The target is large ribosomal subunit protein uL24 from a Legionellales bacterium: MAMNKIQKSDTVVVLAGKEKGKTGVVQKLDGDYAVVEGLNMLTHYVKRDQQRGTEGALKKMEAPIHLSNLAYYDTKEKKPVKIGFKVLSDGAKIRYNKRTKKEVGK

The starting binder is a nanobody, numbered sequentially along its chain: QVKLEESGGGLVQAGGSLRLSCAASGSTSFLGIMGWFRQAPGKEREFVADIRLLSGTTYYADSVKGRFTIYRDNYKNTVYLQMNSLKPEDTAVYYCNAFDVLRRRDYWGQGTQVTVSS

Folding the sequences together gives this model.
Amino acid sequence: MAMNKIQKSDTVVVLAGKEKGKTGVVQKLDGDYAVVEGLNMLTHYVKRDQQRGTEGALKKMEAPIHLSNLAYYDTKEKKPVKIGFKVLSDGAKIRYNKRTKKEVGK
Amino acid sequence: QVKLEESGGGLVQAGGSLRLSCAASGSTSFLGIMGWFRQAPGKEREFVADIRLLSGTTYYADSVKGRFTIYRDNYKNTVYLQMNSLKPEDTAVYYCNAFDVLRRRDYWGQGTQVTVSS
Repeated sequence: MAMNKIQKSDTVVVLAGKEKGKTGVVQKLDGDYAVVEGLNMLTHYVKRDQQRGTEGALKKMEAPIHLSNLAYYDTKEKKPVKIGFKVLSDGAKIRYNKRTKKEVGK
Repeated sequence: QVKLEESGGGLVQAGGSLRLSCAASGSTSFLGIMGWFRQAPGKEREFVADIRLLSGTTYYADSVKGRFTIYRDNYKNTVYLQMNSLKPEDTAVYYCNAFDVLRRRDYWGQGTQVTVSS
């Protein structure tokens, strides 16, 4: 089974577009898309719901971001990082920062 | 495509309760909001309640606040509307709505009739 470079609960940084440079925590992943807390905010109205009117009736939500526009973000180095995979002596697969060689996502 | 299947409507006396269900199937991975609208004869469709599927945050129309509760089943793409203390004014066709945040598209069910007699 292939291991994903970006996983739920990772901190990521946006690489392109309106949100470029912003960081957030991955809340959901499916296919090539992730939902990241606080990023890519969308306000939704149903076309015939003019009575929702107040800020409490307006629904802000995070729209998905394509994984090609995200990178794992090392909050201590304050940098995006390239992710490698390795198998430990007990057979467990882990992700690591290719530059520092340290495990990520603990 | 997303398909929405409603159930739970019917005839009930004022003061009674009903629970509506809406099950989503198909390409449901990025549904962000599910909820309910209703339309009484001669009136425009109006918002009733919805729930953000990721956070669980709920919103209600003022006319149903305190009487209706929307909630979800985290293991199924299903939302429920518990309707308590029903009034004749709640009589309407209730429509399930779901919004796909990736495709920016709304989906609608066929509707289920709720009739509250005095």

Every structure and every effect on binding described here is predicted by computer, not measured.

The binder's Phe99 lies against target Leu42, His44 and Met61, and its Arg104 against Leu42. Is any binding benefit predicted from the CDR3 mutations Phe99→Ile and Arg104→Trp?

None, they are a major liability. No reliable bound structure emerges, and neither mutation can be blamed alone. The starting design remains the template, the best design so far and the basis for the next round.

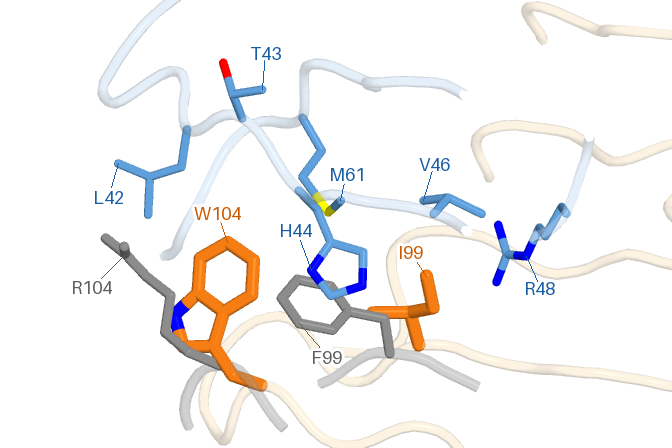
Phe99→Ile and Arg104→Trp near target Leu42, His44 and Met61, with old side chains gray, new ones orange and target residues blue. Dashes in these pictures mark polar contacts in a single prediction; the discussion ignores those that don't recur across predictions.

In CDR2, Asp50 forms a salt bridge with target Lys59 and Leu54 rests on target Gln27, while CDR3's Asn97 grazes target Val46. Suppose Asp50→His, Leu54→Phe and Asn97→Gly were present. Would the predicted binding be poorer?

Yes, poorer, and the binder's placement becomes uncertain. Removing the charge that pairs with Lys59 is a plausible cause, though the other mutations may contribute.

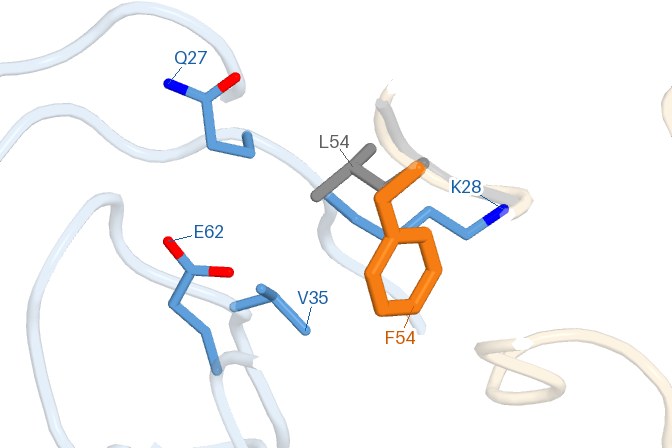
Leu54→Phe beside target Gln27, Lys28, Val35 and Glu62.

Would Asn97→Gln alone, lengthening the side chain that grazes target Val46, be a step backward?

No, the prediction is more like standing still, and the template is unchanged. Gln97 only brushes target His44 and Val46, probably too lightly to matter. New framework contacts with target Arg48 bring no net gain.

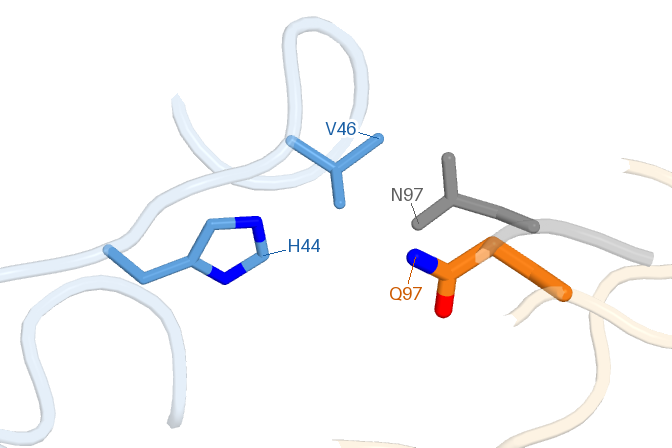
Asn97→Gln near target His44 and Val46.

CDR3's Leu102 sits against target Tyr33 and Pro64. Is the binder predicted to be weaker or stronger with Leu102→Val?

Much weaker, with no dependable binding mode. Valine is also hydrophobic, but it is shorter and branches next to the backbone, so it may not fit against the two rings as leucine does.

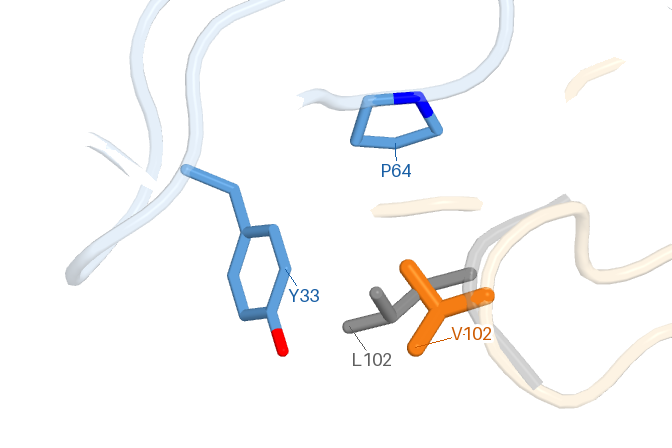
Leu102→Val beside target Tyr33 and Pro64.

CDR1's Ile33 contacts target Lys59 and Met61. In CDR3, Val101 contacts target Leu42, Met61, Ala63 and Pro64, and Asp106 hydrogen-bonds to target His44. Is binding lost with Ile33→Leu, Val101→Thr and Asp106→Asn?

No, it is predicted to improve, and this variant becomes the template. Leu33 lies on His44 and Met61, Thr101 keeps only Met61, and Asn106 hardly reaches His44. These sparser contacts do not explain the gain, and no single mutation can take the credit.

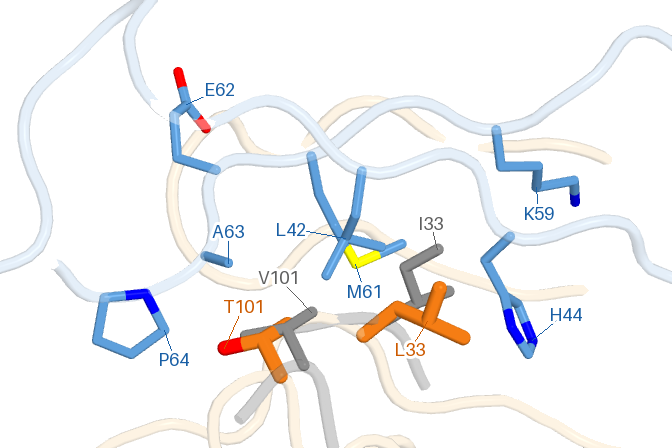
Val101→Thr and Ile33→Leu around target Leu42, His44, Lys59, Met61 and Pro64.

CDR1's Ser29 nestles against target Asp30 and hydrogen-bonds to it, with a backbone hydrogen bond to target Lys28 as well. Judge the Ser29→His variant: does predicted binding drop?

Yes, it drops steeply, leaving no trustworthy complex. A bulky ring probably cannot reproduce the close fit of serine's small hydroxyl group.

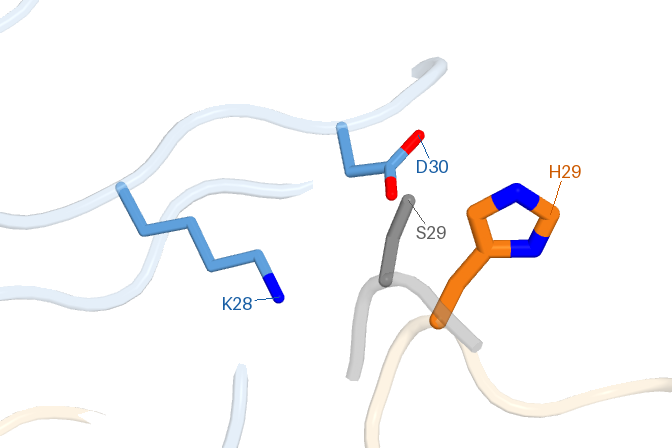
Ser29→His beside target Lys28 and Asp30.

The template's Leu33 rests on target His44 and Met61. Is any binding benefit expected from Leu33→Tyr?

No benefit and no harm, so leucine stays. The tyrosine keeps both contacts, reaches target Lys59 and hydrogen-bonds to His44. The site apparently has room for a ring, but the added interactions do not pay off.

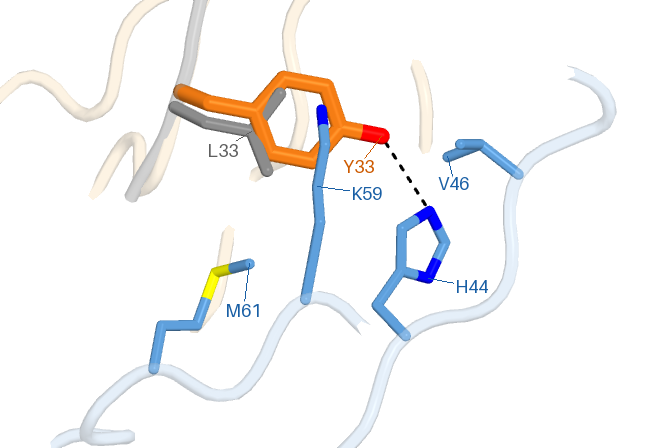
Leu33→Tyr among target His44, Val46, Lys59 and Met61.

Suppose Leu102→Pro replaced the leucine that lies on target Tyr33 and Pro64. Would the nanobody become a poorer binder?

Yes, it is predicted to be far poorer, and its position on the target is unresolved. Like valine, proline lacks leucine's reach, and it may also distort the loop.

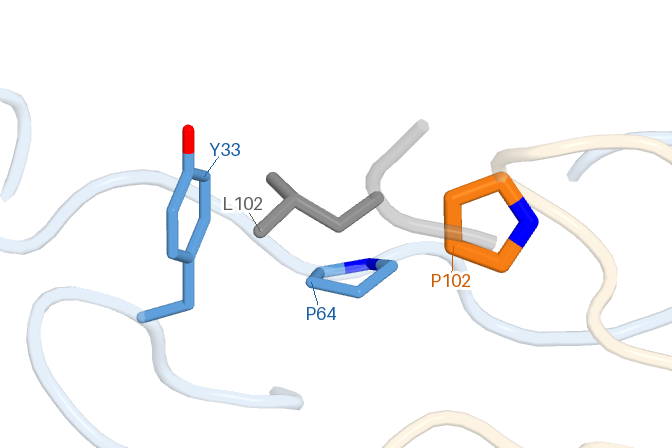
Leu102→Pro beside target Tyr33 and Pro64.

Would Ser29→Arg, replacing the serine that bonds to target Lys28 and Asp30, be a step backward?

Yes, predicted binding worsens. Arg29 keeps the backbone bond to Lys28 and forms a salt bridge with Asp30, but the binder's neighboring Phe30 loses target Val35, and CDR2 contacts shift. Taken with the histidine result, this suggests that small size matters more here than complementary charge.

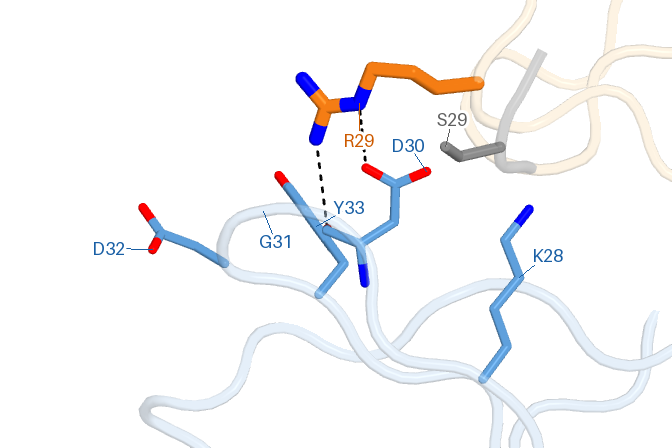
Ser29→Arg near target Lys28, Asp30 and Asp32.

The binder's Gly32 skims target Met61, Leu54 rests on target Gln27, and Asn106 grazes target His44. Is predicted binding weaker or stronger with Gly32→Thr, Leu54→Ile and Asn106→Asp?

Weaker. Thr32 brushes Met61 and Glu62, Ile54 adds target Val35, Glu37 and Glu62, and Asp106 restores the hydrogen bond to His44. However, the binder's Ser29 loses its backbone bond to Lys28, and its Thr101 moves from Met61 to Glu62 and Pro64. The new contacts may come at the expense of better ones.

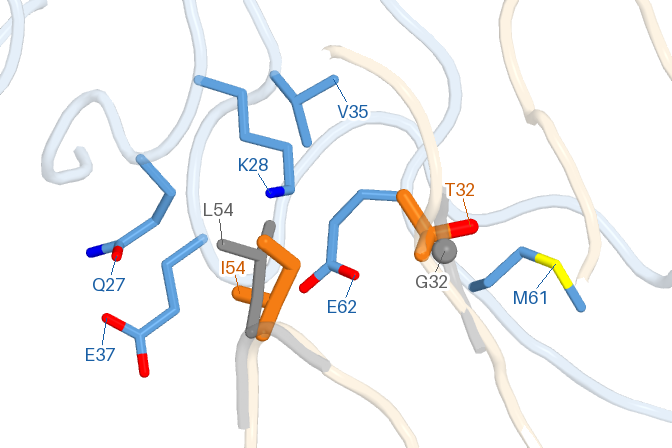
Leu54→Ile and Gly32→Thr near target Gln27, Val35, Glu37, Met61 and Glu62, with the old binder overlaid on the new pose.

Leu54 contacts target Gln27, Arg104 contacts target Leu42, and Asn106 lightly touches target His44. Is binding lost with Leu54→Ile, Arg104→Lys and Asn106→Ser?

Yes, predicted binding declines sharply, and the binder shifts on the target. Ile54 adds target Val35, while Lys104 and Ser106 only skim their partners. Loosening the hold on Leu42 may matter, but this round cannot separate the mutations.

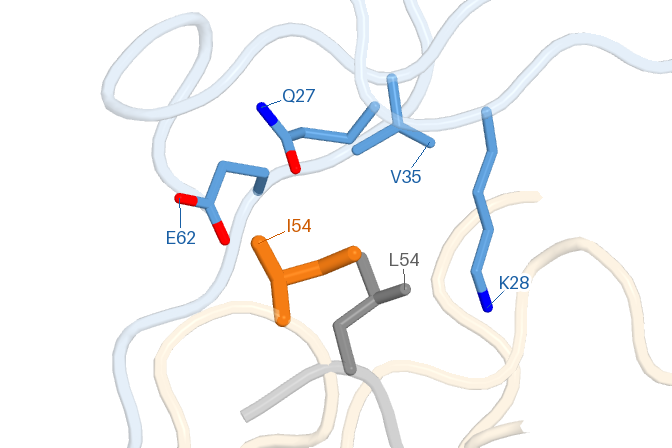
Leu54→Ile beside target Gln27, Lys28, Val35 and Glu62.

Asp50 pairs with target Lys59. The binder's Arg52 presses against that same lysine and hydrogen-bonds to the backbone of target Lys60, and Leu102 covers target Tyr33 and Pro64. Judge the variant with Asp50→Gln, Arg52→Ala and Leu102→Ala: does predicted binding drop?

Yes, drastically, and no credible complex is found. Given the earlier rounds, shortening Leu102 could be enough, and losing the Asp50 charge may add to the damage.

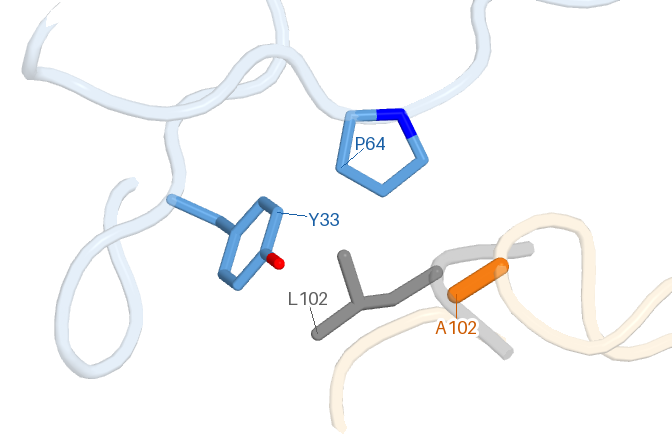
Leu102→Ala beside target Tyr33 and Pro64.

CDR1's Phe30 spreads over target Asp30, Tyr33, Val35 and Pro64. Does the prediction show any benefit from Phe30→Ile?

None, it is a severe liability, and the binder finds no convincing placement. This patch probably needs a broad, flat ring, which a branched aliphatic side chain cannot mimic.

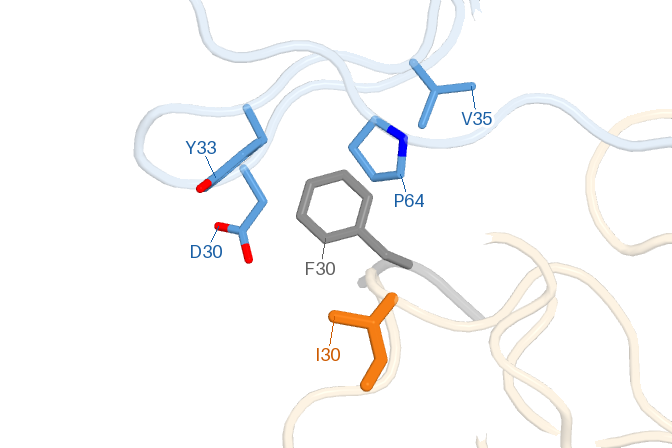
Phe30→Ile near target Asp30, Tyr33, Val35 and Pro64, with the variant overlaid on the template's pose.

Phe30 and Leu102 share target Tyr33 and Pro64, while CDR2's Tyr59 grazes target Arg52 and Lys59. Suppose Phe30→Leu, Tyr59→Arg and Leu102→Thr were present. Would predicted binding be poorer?

Yes, far poorer, with the bound arrangement in doubt. Both hydrophobic anchors shrink and a positive charge is added near basic target residues, any of which could be responsible.

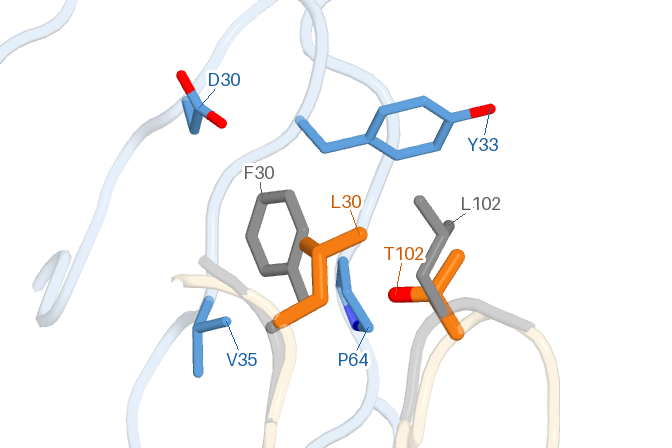
Phe30→Leu and Leu102→Thr near target Asp30, Tyr33, Val35 and Pro64, with the variant overlaid on the template's pose.

Would Phe30→Asn, putting an amide in place of the ring on target Asp30, Tyr33, Val35 and Pro64, be a step backward?

Yes, predicted binding worsens greatly, again without a reliable structure. A small polar group presumably leaves this largely hydrophobic patch uncovered.

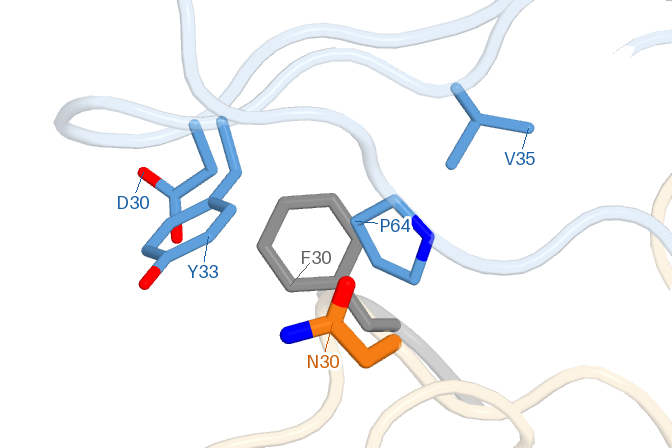
Phe30→Asn near target Asp30, Tyr33, Val35 and Pro64, with the variant overlaid on the template's pose.

The binder's Arg52 hydrogen-bonds to the backbone of target Lys60 and lies against the positively charged target Lys59. Is predicted binding weaker or stronger with Arg52→Leu?

Stronger, and this variant becomes the template. Leu52 only brushes target Lys59, Lys60 and Met61. Relief of the repulsion between like charges probably outweighs the lost hydrogen bond.

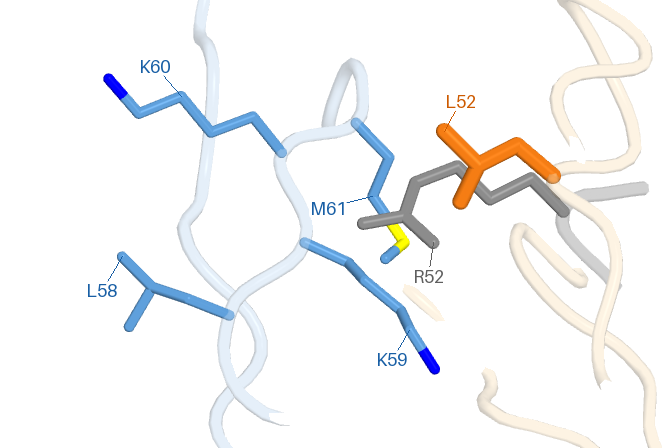
Arg52→Leu beside target Lys59, Lys60 and Met61.

The binder's Tyr59 now rests on target Lys59, and its Asn106 grazes target His44. Is binding lost with Tyr59→Glu and Asn106→Thr?

No, a gain is predicted, and both mutations enter the template. Glu59 forms salt bridges with target Arg48 and Lys59, and the backbone of the binder's Phe47 hydrogen-bonds to that of Arg48. Thr106 still hardly touches His44, so the new charge pairing is the likelier cause, though it is not tested alone.

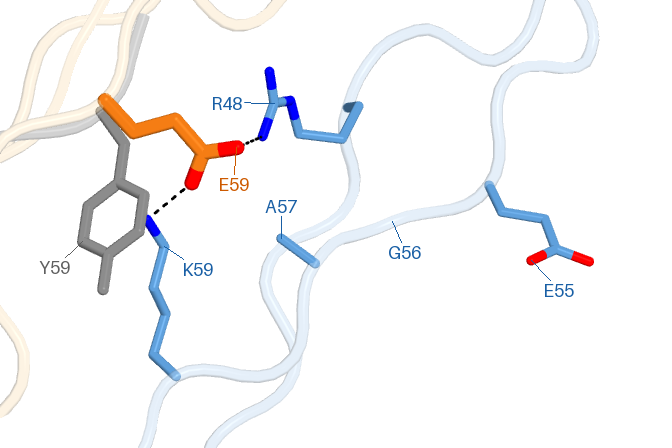
Tyr59→Glu near target Arg48 and Lys59.

Asp50 and Glu59 both pair with target Lys59, and Glu59 also with target Arg48. Judge the variant with Asp50→Glu and Glu59→Tyr: does predicted binding drop?

Yes, it drops, and the template stands. Glu50 keeps its salt bridge, but Tyr59 merely rests on Lys59. The backbone bond from the binder's Phe47 to Arg48 disappears, as does the contact of its Leu52 with target Met61. This again points to Glu59, although the longer Glu50 may share the blame.

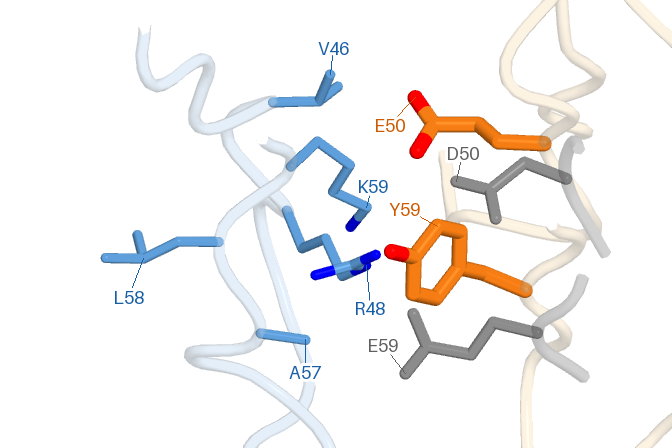
Glu59→Tyr and Asp50→Glu near target Arg48 and Lys59.

The best design carries Ile33→Leu, Arg52→Leu, Tyr59→Glu, Val101→Thr and Asp106→Thr. It is predicted to bind far better than the starting design, with a confidently modelled interface.

Its sequence is: QVKLEESGGGLVQAGGSLRLSCAASGSTSFLGLMGWFRQAPGKEREFVADILLLSGTTEYADSVKGRFTIYRDNYKNTVYLQMNSLKPEDTAVYYCNAFDTLRRRTYWGQGTQVTVSS

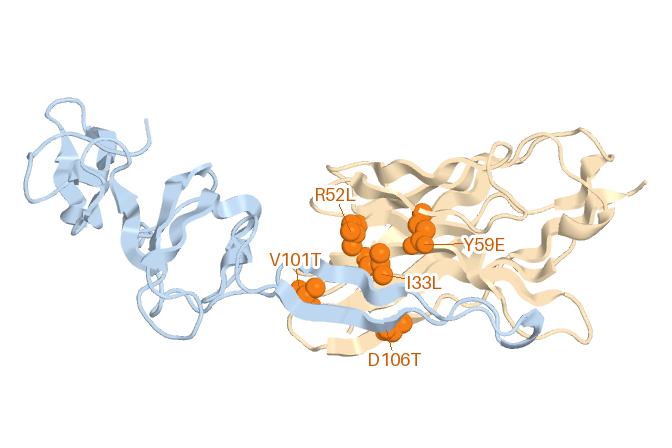
The final complex, with the target pale blue, the binder pale orange and side chains that differ from the start as orange spheres.

Against this target, the predictions favor Phe30 and Leu102 covering the target's Tyr33 and Pro64, with small, polar Ser29 bonded to target Asp30. A second hydrophobic patch, around target Leu42, His44 and Met61, is met by the binder's Leu33, Phe99, Thr101 and Arg104. Tyrosine does about as well as leucine at position 33, while Phe99 and Arg104 are changed only alongside other mutations, so their individual importance is less certain. Facing the target's basic Arg48 and Lys59, the predictions favor acidic side chains at binder positions 50 and 59 and uncharged leucine at 52.

They argue against shrinking Phe30 or Leu102, enlarging Ser29, or placing positive charge beside target Lys59. An added contact or hydrogen bond is not enough by itself to improve predicted binding.